# Reading a Helical Face: A Nanobody Meets a DUF5667 Domain

Let's begin with the chemical problem. Our target is a DUF5667 domain-containing protein from the Parcubacteria group, and the site is mostly helical. Greasy residues (V35, L65, Y66, V69) lie among charged ones: K32 and R62 are positive, while E43, D71, D73 and D81 are negative. A binder has to fill the greasy part without leaving those charges badly matched.

Keep one caution in mind throughout: structures and binding effects alike are computed from models, not measured.

Target sequence: MGEEIPNEERMIEQSEVIELLRTRGIDDPEVKEFVLKWTTQQETLATEAGTARASITFNISRSELYLAVGDKDGALQALEDARVQAHQEGEIELYNQIMIKMDEVEEK

The binder is a nanobody, a single antibody domain that makes contact mainly through its loops, the CDRs. Both chains are numbered sequentially from their first residue.

Starting nanobody: QVQLQESGGGSVQAGGSLKLSCAASGRTFSELVMGWFRQAPGQDREFVATISLLGFTSYADSVKGRFTISRDNAKNTGYLQMNSLKPEDTAVYYCAAGQAFMFRSASLYDYWGQGTQVTVSS

This is the structural model for those sequences.
């Protein structure tokens, strides 16, 4: 068999990032580094997939980070970007899900 | 430590174009998220655009479709191409950089330039 390549880097779950933002805050250098790693992973995945759905999903995930740091306007803008793209690409189910999320963010 | 310097500002008639540059020194620019903010007289500083390490972008609604943020990591420089300029775009434009995420809030960026004036006349 060929040489085994170890996988030493794990995928960071979004829930881990959100929990750290909520409990330790964005000003903590370790949290900043963790957010950067997660963002790089997500952007890389979206770029490698090369699909509209991957880009829309990334923008939905971005909105959650904005909410975690109290940036409601940033969250709504990320969701609006996702919604416009979902409409343009005919992603009806995602479009409807995004609309529901936007209503929830606006009411809070 | 990172130092940022804006250039390319000036006066232009409405409908015109300008391209701003933000030169970074000290730290490798490719490790930084970069953004542009602006402040008109008597107004709060306003988010304009941000670009991630891998080139994903976000824009304020007021400039979307007219402005384009970009970066050249080999030159440690960010850019803001401003087309179809309006008098409402008149402001001091600031380059900002940080390590974490393409945030839209000025308070989450660690490094700032001194600003460059853009004036758009009717």
């Amino acid at each position: 068999m060929g040489e085994e390549i170890p996988n030493e880097e794990r995928m960071i779950e979004q829930s881990e990032v959100i929990e750290l933002l909520r409990t330790r805050g964005i000003d903590d250098p370790e949290v900043k580094e963790f957010v950067l790693k997660w963002t790089t992973q997500q952007e890389t995945l979206a770029t490698e997939a090369g699909t509209a759905r991957a880009s829309i999903t990334f923008n939905i995930s971005r909105s959650e980070l904005y909410l975690a740091v109290g940036d409601k306007d940033g969250a709504l803008q990320a969701l609006e970007d996702a919604r416009v793209q979902a409409h343009q690409e005919g992603e009806i189910e995602l479009y409807n899900q995004i609309m529901i999320k936007m209503d929830e963010v606006e009411e809070k | 430590q990172v130092q940022l310097q804006e250039s390319g500002g000036g006066s232009v008639q409405a409908g015109g174009s300008l391209k701003l540059s933000c030169a970074a020194s000290g730290r490798t620019f490719s490790e930084l998220v970069m953004g542009w903010f602006r402040q008109a007289p008597g107004q709060d500083r306003e988010f304009v655009a941000t670009i991630s390490l891998l080139g994903f972008t976000s824009y304020a609604d007021s400039v979307k479709g007219r402005f384009t943020i970009s970066r050249d990591n080999a030159k440690n420089t960010g850019y803001l191409q401003m087309n179809s300029l309006k008098p409402e775009d008149t402001a001091v434009y600031y380059c900002a950089a940080g390590q974490a995420f393409m945030f839209r809030s000025a308070s989450l960026y660690d490094y700032w330039g001194q600003g460059t004036q853009v004036t758009v006349s009717s």

In this starting model, binder F101 and F103, in CDR3, cover greasy target residues. In CDR2, S52 hydrogen-bonds to target E43. This design is our first baseline, and each candidate changes two or three residues at once.

## The CDR3 tip and the CDR2 strand

The first candidate carries M102→W, R104→L and D110→W, all in CDR3. According to the structural model, this trio strongly decreases binding to the target, so the baseline stays. Before the change, M102 rests against target R62 and its backbone hydrogen-bonds to Y66, R104 lies over Y66 and G74, and D110 only grazes K32. Afterward, the model settles on no reliable placement. One plausible factor is that leucine gives up arginine's positive charge beside an acidic stretch of the target.

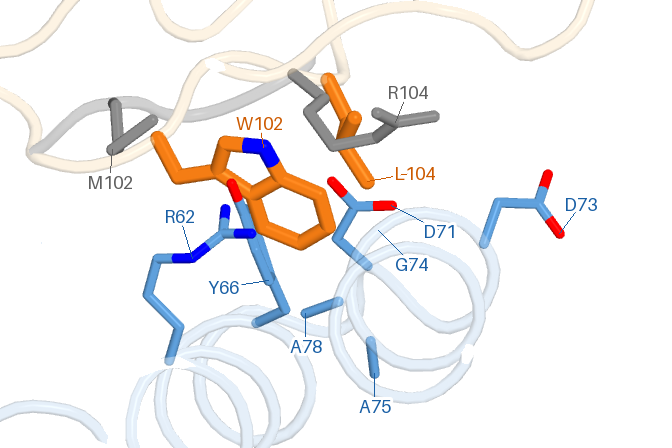
M102→W and R104→L laid onto the earlier design's pose, with old side chains gray, new ones orange and target residues including R62, Y66, D73 and G74 blue. Only one of the repeated predictions is pictured each time, with dashes for its possible hydrogen bonds; the description keeps to bonds found in a majority of the models.

Next come S58→N in CDR2, with G98→V and L108→Y in CDR3. Scored against the baseline, the variant's predicted binding is judged far better, and all three mutations carry forward. S58 merely brushes target R62 and Q77. N58 hydrogen-bonds to Y66, Q77 and the backbone of G74. Y108 keeps L108's contact with I26 and adds K32, including a backbone hydrogen bond, while position 98 has no steady contact before or after. F103 also gains L21 and L65, though binder D61 now sits near the like-charged D73. Asparagine's larger, polar side chain probably suits this spot, but the three mutations share the credit.

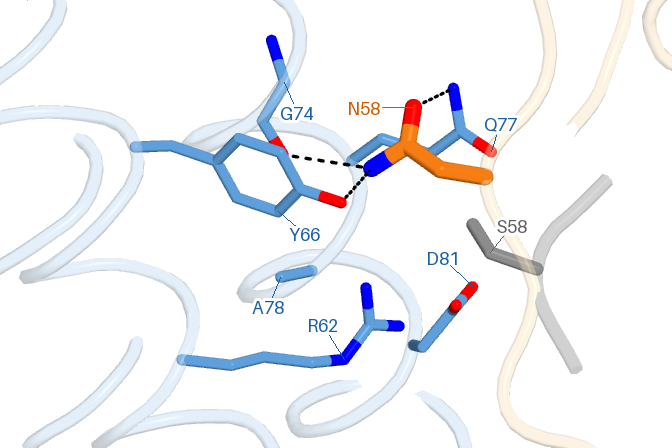
S58→N, with target residues including R62, Y66, G74 and Q77.

Now V98→T and F101→H, both in CDR3. Per the model, the pair probably lowers affinity for the target by a wide margin, and the baseline is kept. V98 has no steady target contact, but F101 is surrounded by V35, T39, R62, L65 and Y66. With H101 the model finds no dependable pose. Histidine is more polar than phenylalanine, which likely makes it a poorer match for the greasy part of that pocket.

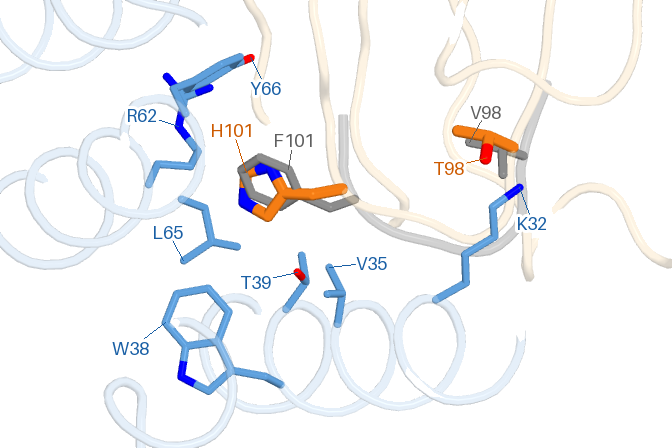
F101→H and V98→T, with target residues including V35, T39, R62, L65 and Y66.

The following candidate takes S52→Y and Y59→R in CDR2, plus F103→Q in CDR3. As long as these are included, the binder is predicted to underperform the baseline badly, so none is kept. The baseline's S52 hydrogen-bonds to target E43, the backbone of Y59 hydrogen-bonds to Q77, and F103 nestles among L21, I26, L65, Y66 and V69. The variant's own contacts can't be read with confidence. A polar glutamine among those greasy neighbors is a likely liability, though not one we can separate from the other two changes.

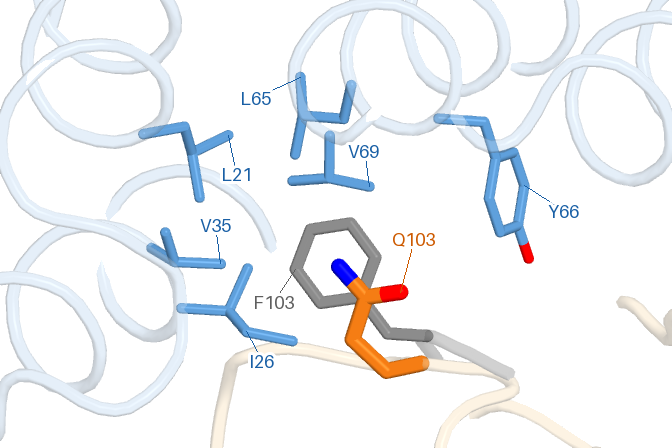
F103→Q laid onto the earlier design's pose, with target residues including L21, I26, L65, Y66 and V69.

## The E43 corner and the L36 edge

Here we have L54→G in CDR2 and Q99→E in CDR3. Carrying both, the binder is predicted to attach to the target more firmly, and this becomes the new baseline. L54 leans on target E43 and hydrogen-bonds to it through its backbone; G54 keeps only the backbone bond. At 99, contact with L36 thins to a graze. Elsewhere, N58 now packs against Y66, K64 forms a salt bridge with D81, and R104 reaches D71. Greasy leucine probably gained little from charged E43, so losing it may cost little. The local contacts alone don't explain the improvement.

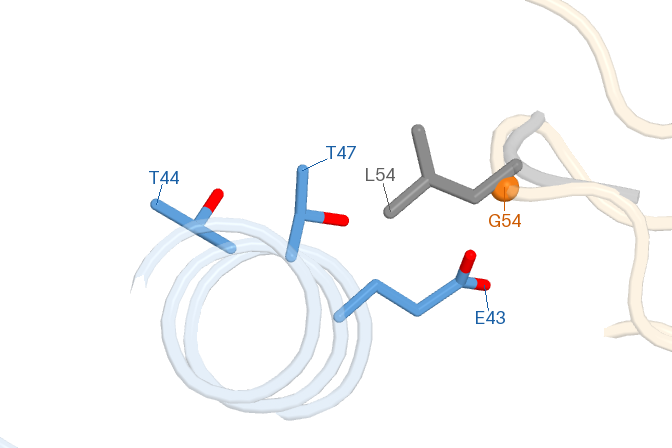
L54→G, with target residues E43, T44 and T47.

The next set is F56→P in CDR2 with R104→H and D110→E in CDR3. Binding affinity following these mutations is predicted to turn out much lower, and the baseline stands. F56 covers target E43, F58 and N59; R104 forms a salt bridge with D71 and also touches Y66, D73 and G74; D110 pairs with K32. None of the replacements has a trustworthy modeled position. Histidine is mostly uncharged at neutral pH, so it is probably a weaker partner for D71. D110→E keeps its negative charge, so charge loss can't be the complaint there.

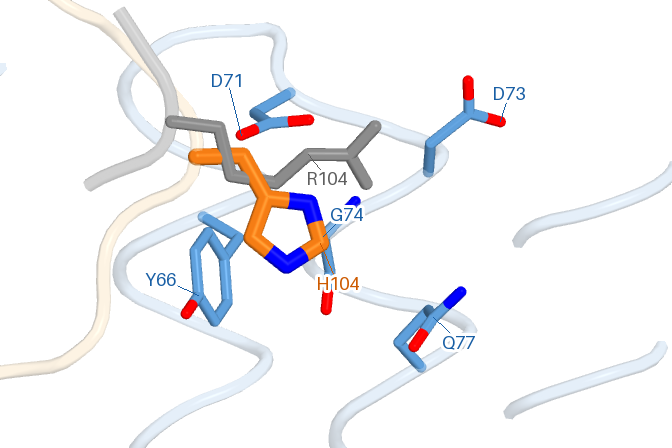
R104→H, with target residues including Y66, D71, D73 and G74.

Consider Y59→Q in CDR2 and E99→W in CDR3. According to the structural model, together they greatly decrease binding to the target, and neither is adopted. The backbone hydrogen bond from position 59 to target Q77 survives, but the side chain's packing there is gone. W99 grazes L36 just as E99 does. Nearby, K64 loses both its contact with Q77 and its salt bridge with D81. Glutamine lacks tyrosine's broad ring, which may account for the lost packing, though hardly for so large a drop.

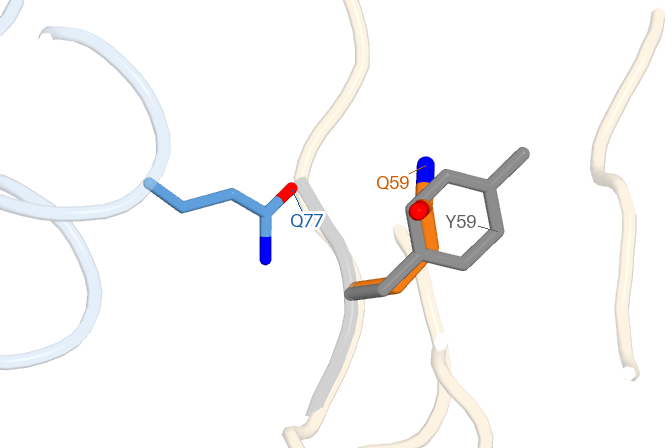
Y59→Q, with target residue Q77.

## The greasy center of CDR3

This candidate changes three CDR3 neighbors: F101→D, F103→Y and R104→I. Scored against the baseline, its predicted binding is judged far worse, so the baseline is unchanged. F101 sits against target V35, T39, R62, L65 and Y66; F103 fills the space by L21, I26, L65, Y66 and V69; R104 holds its salt bridge with D71. The variant yields no pose we can rely on. A charged aspartate is likely a poor fit for a largely greasy pocket, but all three positions change together.

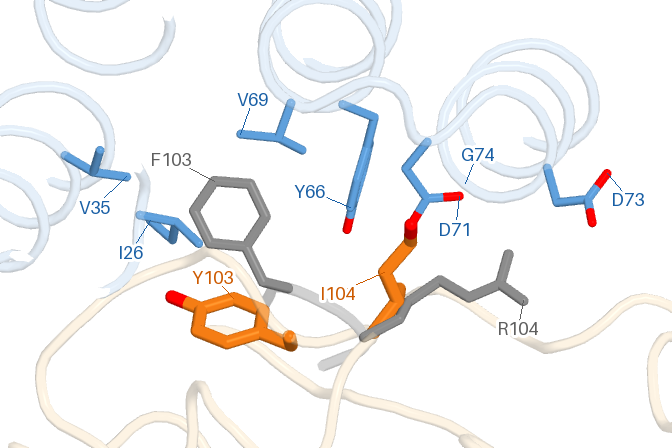
F103→Y and R104→I, with target residues including I26, Y66, V69, D71 and D73.

Now M34→V in CDR1 and A100→G in CDR3. Per the model, this pair probably boosts affinity for the target, and both mutations enter the baseline. Position 34 has no steady target contact with either residue. A100 packs against target L36, whereas G100 only skims L36 and T39. So the direct contacts shrink slightly while the prediction improves, and the interface doesn't tell us why.

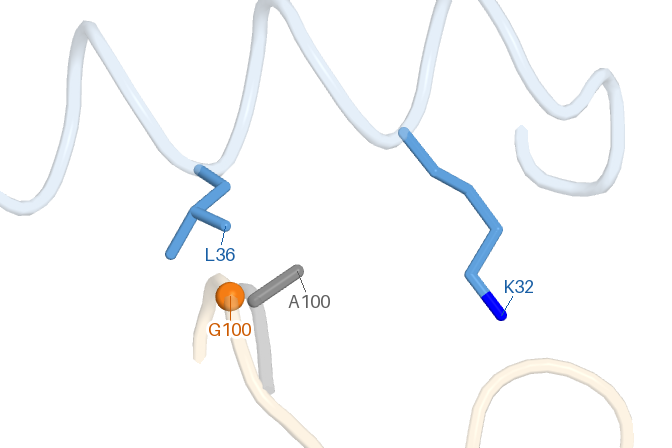
A100→G, with target residues K32 and L36.

Next, G54→F in CDR2 and M102→L in CDR3. As long as both are included, the binder is predicted to track the baseline closely, and the baseline is retained. F54 trades the backbone hydrogen bond to target E43 for packing on E43 and T47. L102 keeps methionine's contact with R62 and the backbone hydrogen bond to Y66, while R104 loses its packing on Y66. Leucine and methionine are both greasy and similar in size, which fits the preserved contacts.

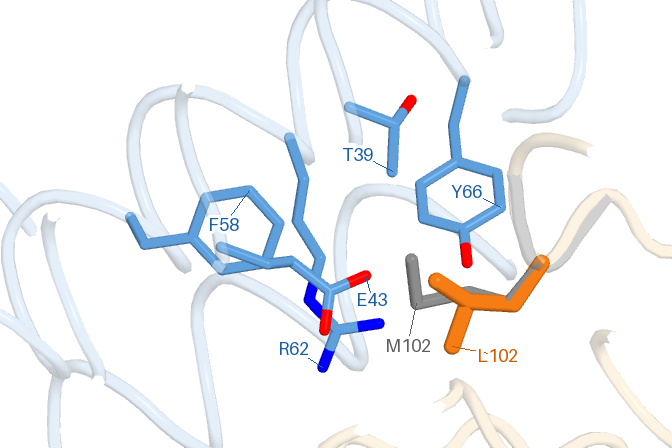
M102→L, with target residues including E43, F58, R62 and Y66.

Staying in CDR3, we take E99→V and M102→Y. Carrying them, the binder is predicted to attach to the target far less firmly, so neither goes forward. Yet V99 still packs on target L36, and Y102 keeps both of M102's contacts and adds a hydrogen bond to E43. F56 swaps S55 for E43, and F101 loses W38. Tyrosine's extra bulk may disturb its surroundings, but these contacts don't explain a fall this large.

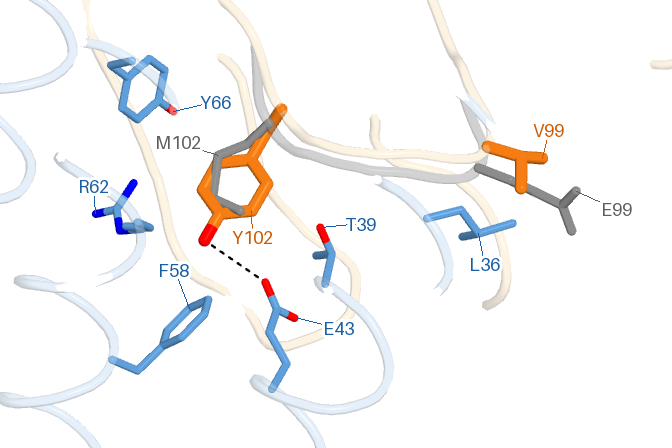
M102→Y and E99→V, with target residues including L36, E43, R62 and Y66.

Three more CDR3 mutations follow: V98→Q, G100→L and F103→Y. Binding affinity following them is predicted to turn out much lower, and the baseline remains. V98 grazes target K32, G100 skims L36 and T39, and F103 is packed against L21, I26, L65, Y66 and V69. The new arrangement can't be modeled with confidence. Tyrosine's added hydroxyl is probably unwelcome among greasy neighbors, although the other two changes may matter as well.

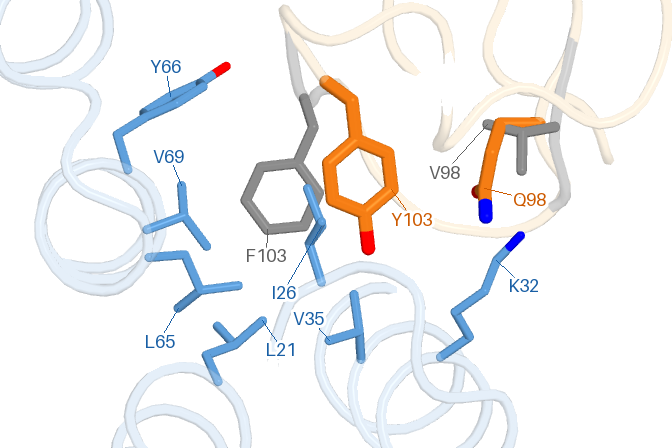
F103→Y and V98→Q laid onto the earlier design's pose, with target residues including L21, I26, K32, L65 and V69.

## CDR2 and the charged rim

We turn to L53→F and F56→N in CDR2, with D110→K in CDR3. According to the structural model, the combination decreases binding to the target, and the baseline holds. F53 packs on target E43, which L53 only grazed. N56 hydrogen-bonds to E43 and touches R62, but gives up S55, F58 and N59. D110's salt bridge with K32 disappears, as do hydrogen bonds from T57 to R62, S107 to D27 and Y108 to K32. Placing positive K110 near positive K32 probably invites repulsion.

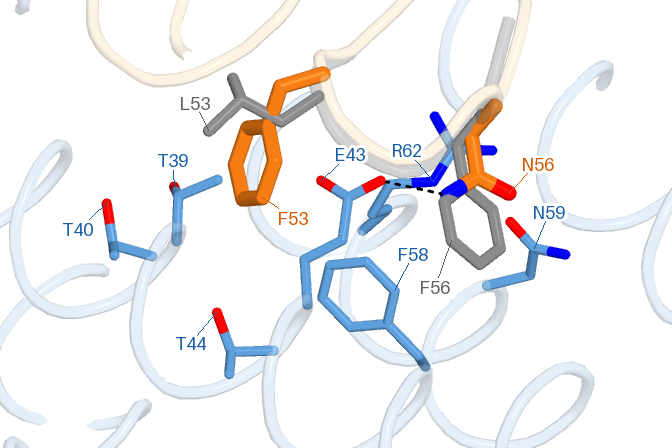
F56→N and L53→F, with target residues including E43, F58, N59 and R62.

The next candidate combines T57→W in CDR2 with G100→N and F103→L in CDR3. Scored against the baseline, its predicted binding is judged far worse, and nothing is carried over. T57 offers a backbone hydrogen bond to target R62, G100 has only slight contact with L36 and T39, and F103 fills its greasy pocket. No replacement has a confident position. Leucine is greasy too, but it is smaller than phenylalanine and has no aromatic ring, so it may fill that pocket less well.

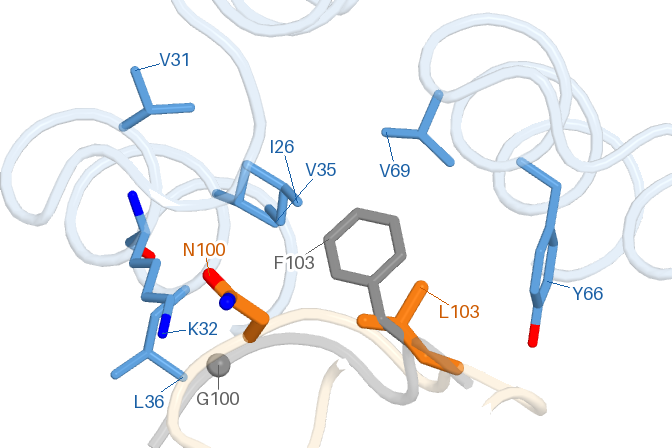
F103→L and G100→N, with target residues including I26, L36, Y66 and V69.

Now N58→H in CDR2, with Y108→V and D110→W in CDR3. Per the model, these probably lower affinity for the target severely, and the baseline is untouched. N58 hydrogen-bonds to target Y66, Q77 and the backbone of G74; Y108 touches I26 and K32; D110 forms a salt bridge with K32. The model offers no firm view of what replaces them. Neutral tryptophan can't supply the negative charge that pairs with K32, one likely contributor among three.

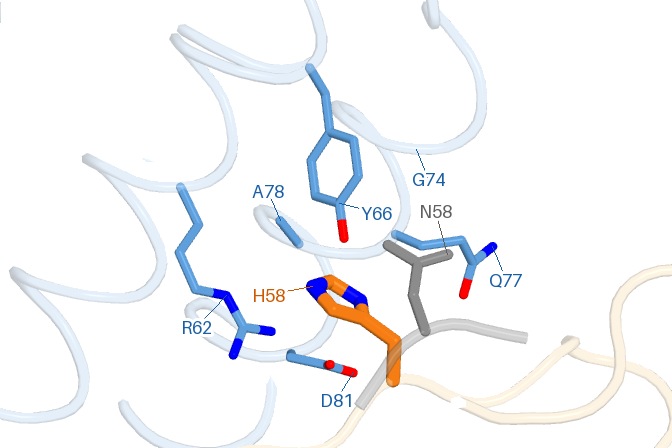
N58→H, with target residues including Y66, G74 and Q77.

Consider F56→W and N58→Q in CDR2, plus F103→R in CDR3. As long as they are included, the binder is predicted to fall far behind the baseline, which therefore stays. F56 packs on target S55, F58 and N59, N58 holds its hydrogen bonds, and F103 occupies the greasy pocket. Again, no reliable pose emerges. Arginine's charge is probably a poor match for that pocket; glutamine keeps asparagine's amide but is longer, and its separate effect is unknown.

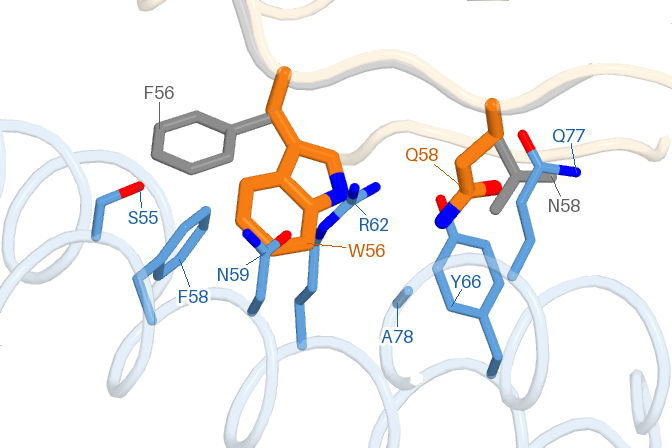
F56→W and N58→Q laid onto the earlier design's pose, with target residues including S55, F58, N59, Y66 and Q77.

## What this target wants from a binder

The best design overall is the baseline set by M34→V and A100→G, which also carries S58→N, G98→V, L108→Y, L54→G and Q99→E. It is predicted to bind far better than the starting nanobody.

Final nanobody: QVQLQESGGGSVQAGGSLKLSCAASGRTFSELVVGWFRQAPGQDREFVATISLGGFTNYADSVKGRFTISRDNAKNTGYLQMNSLKPEDTAVYYCAAVEGFMFRSASYYDYWGQGTQVTVSS

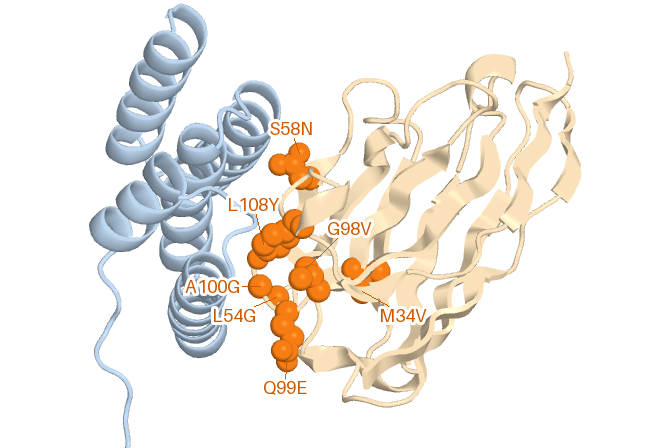
The whole final complex, with the target pale blue, the binder pale orange and the side chains that differ from the start shown as orange spheres.

Every candidate mixes mutations, so these lessons are what the predictions favor, not isolated proofs. At the center, they favor large, greasy, aromatic side chains: F101 against V35, W38, L65 and Y66, and F103 against L21, I26, L65, Y66 and V69. Every polar, charged or smaller replacement tried there appears in a losing set.

Around that center, charge and polarity matter. R104 faces D71 and D73, and sets replacing it with leucine, isoleucine or histidine all do worse. D110 pairs with K32, and every set changing it loses, even the one with glutamate. N58 offers a compact amide to Y66, Q77 and G74; sets with histidine or glutamine there lose.

At the edges, F56 and Y59 are best left alone on this evidence. Position 102 seems to accept leucine, but sets with tryptophan or tyrosine fare badly. Glycine serves well at 54, where phenylalanine comes out even in its pair, and at 100, where sets with leucine or asparagine lose. What to avoid, then, is polarity in the greasy center, mismatched charge at the rim, and added bulk where the fit already looks close.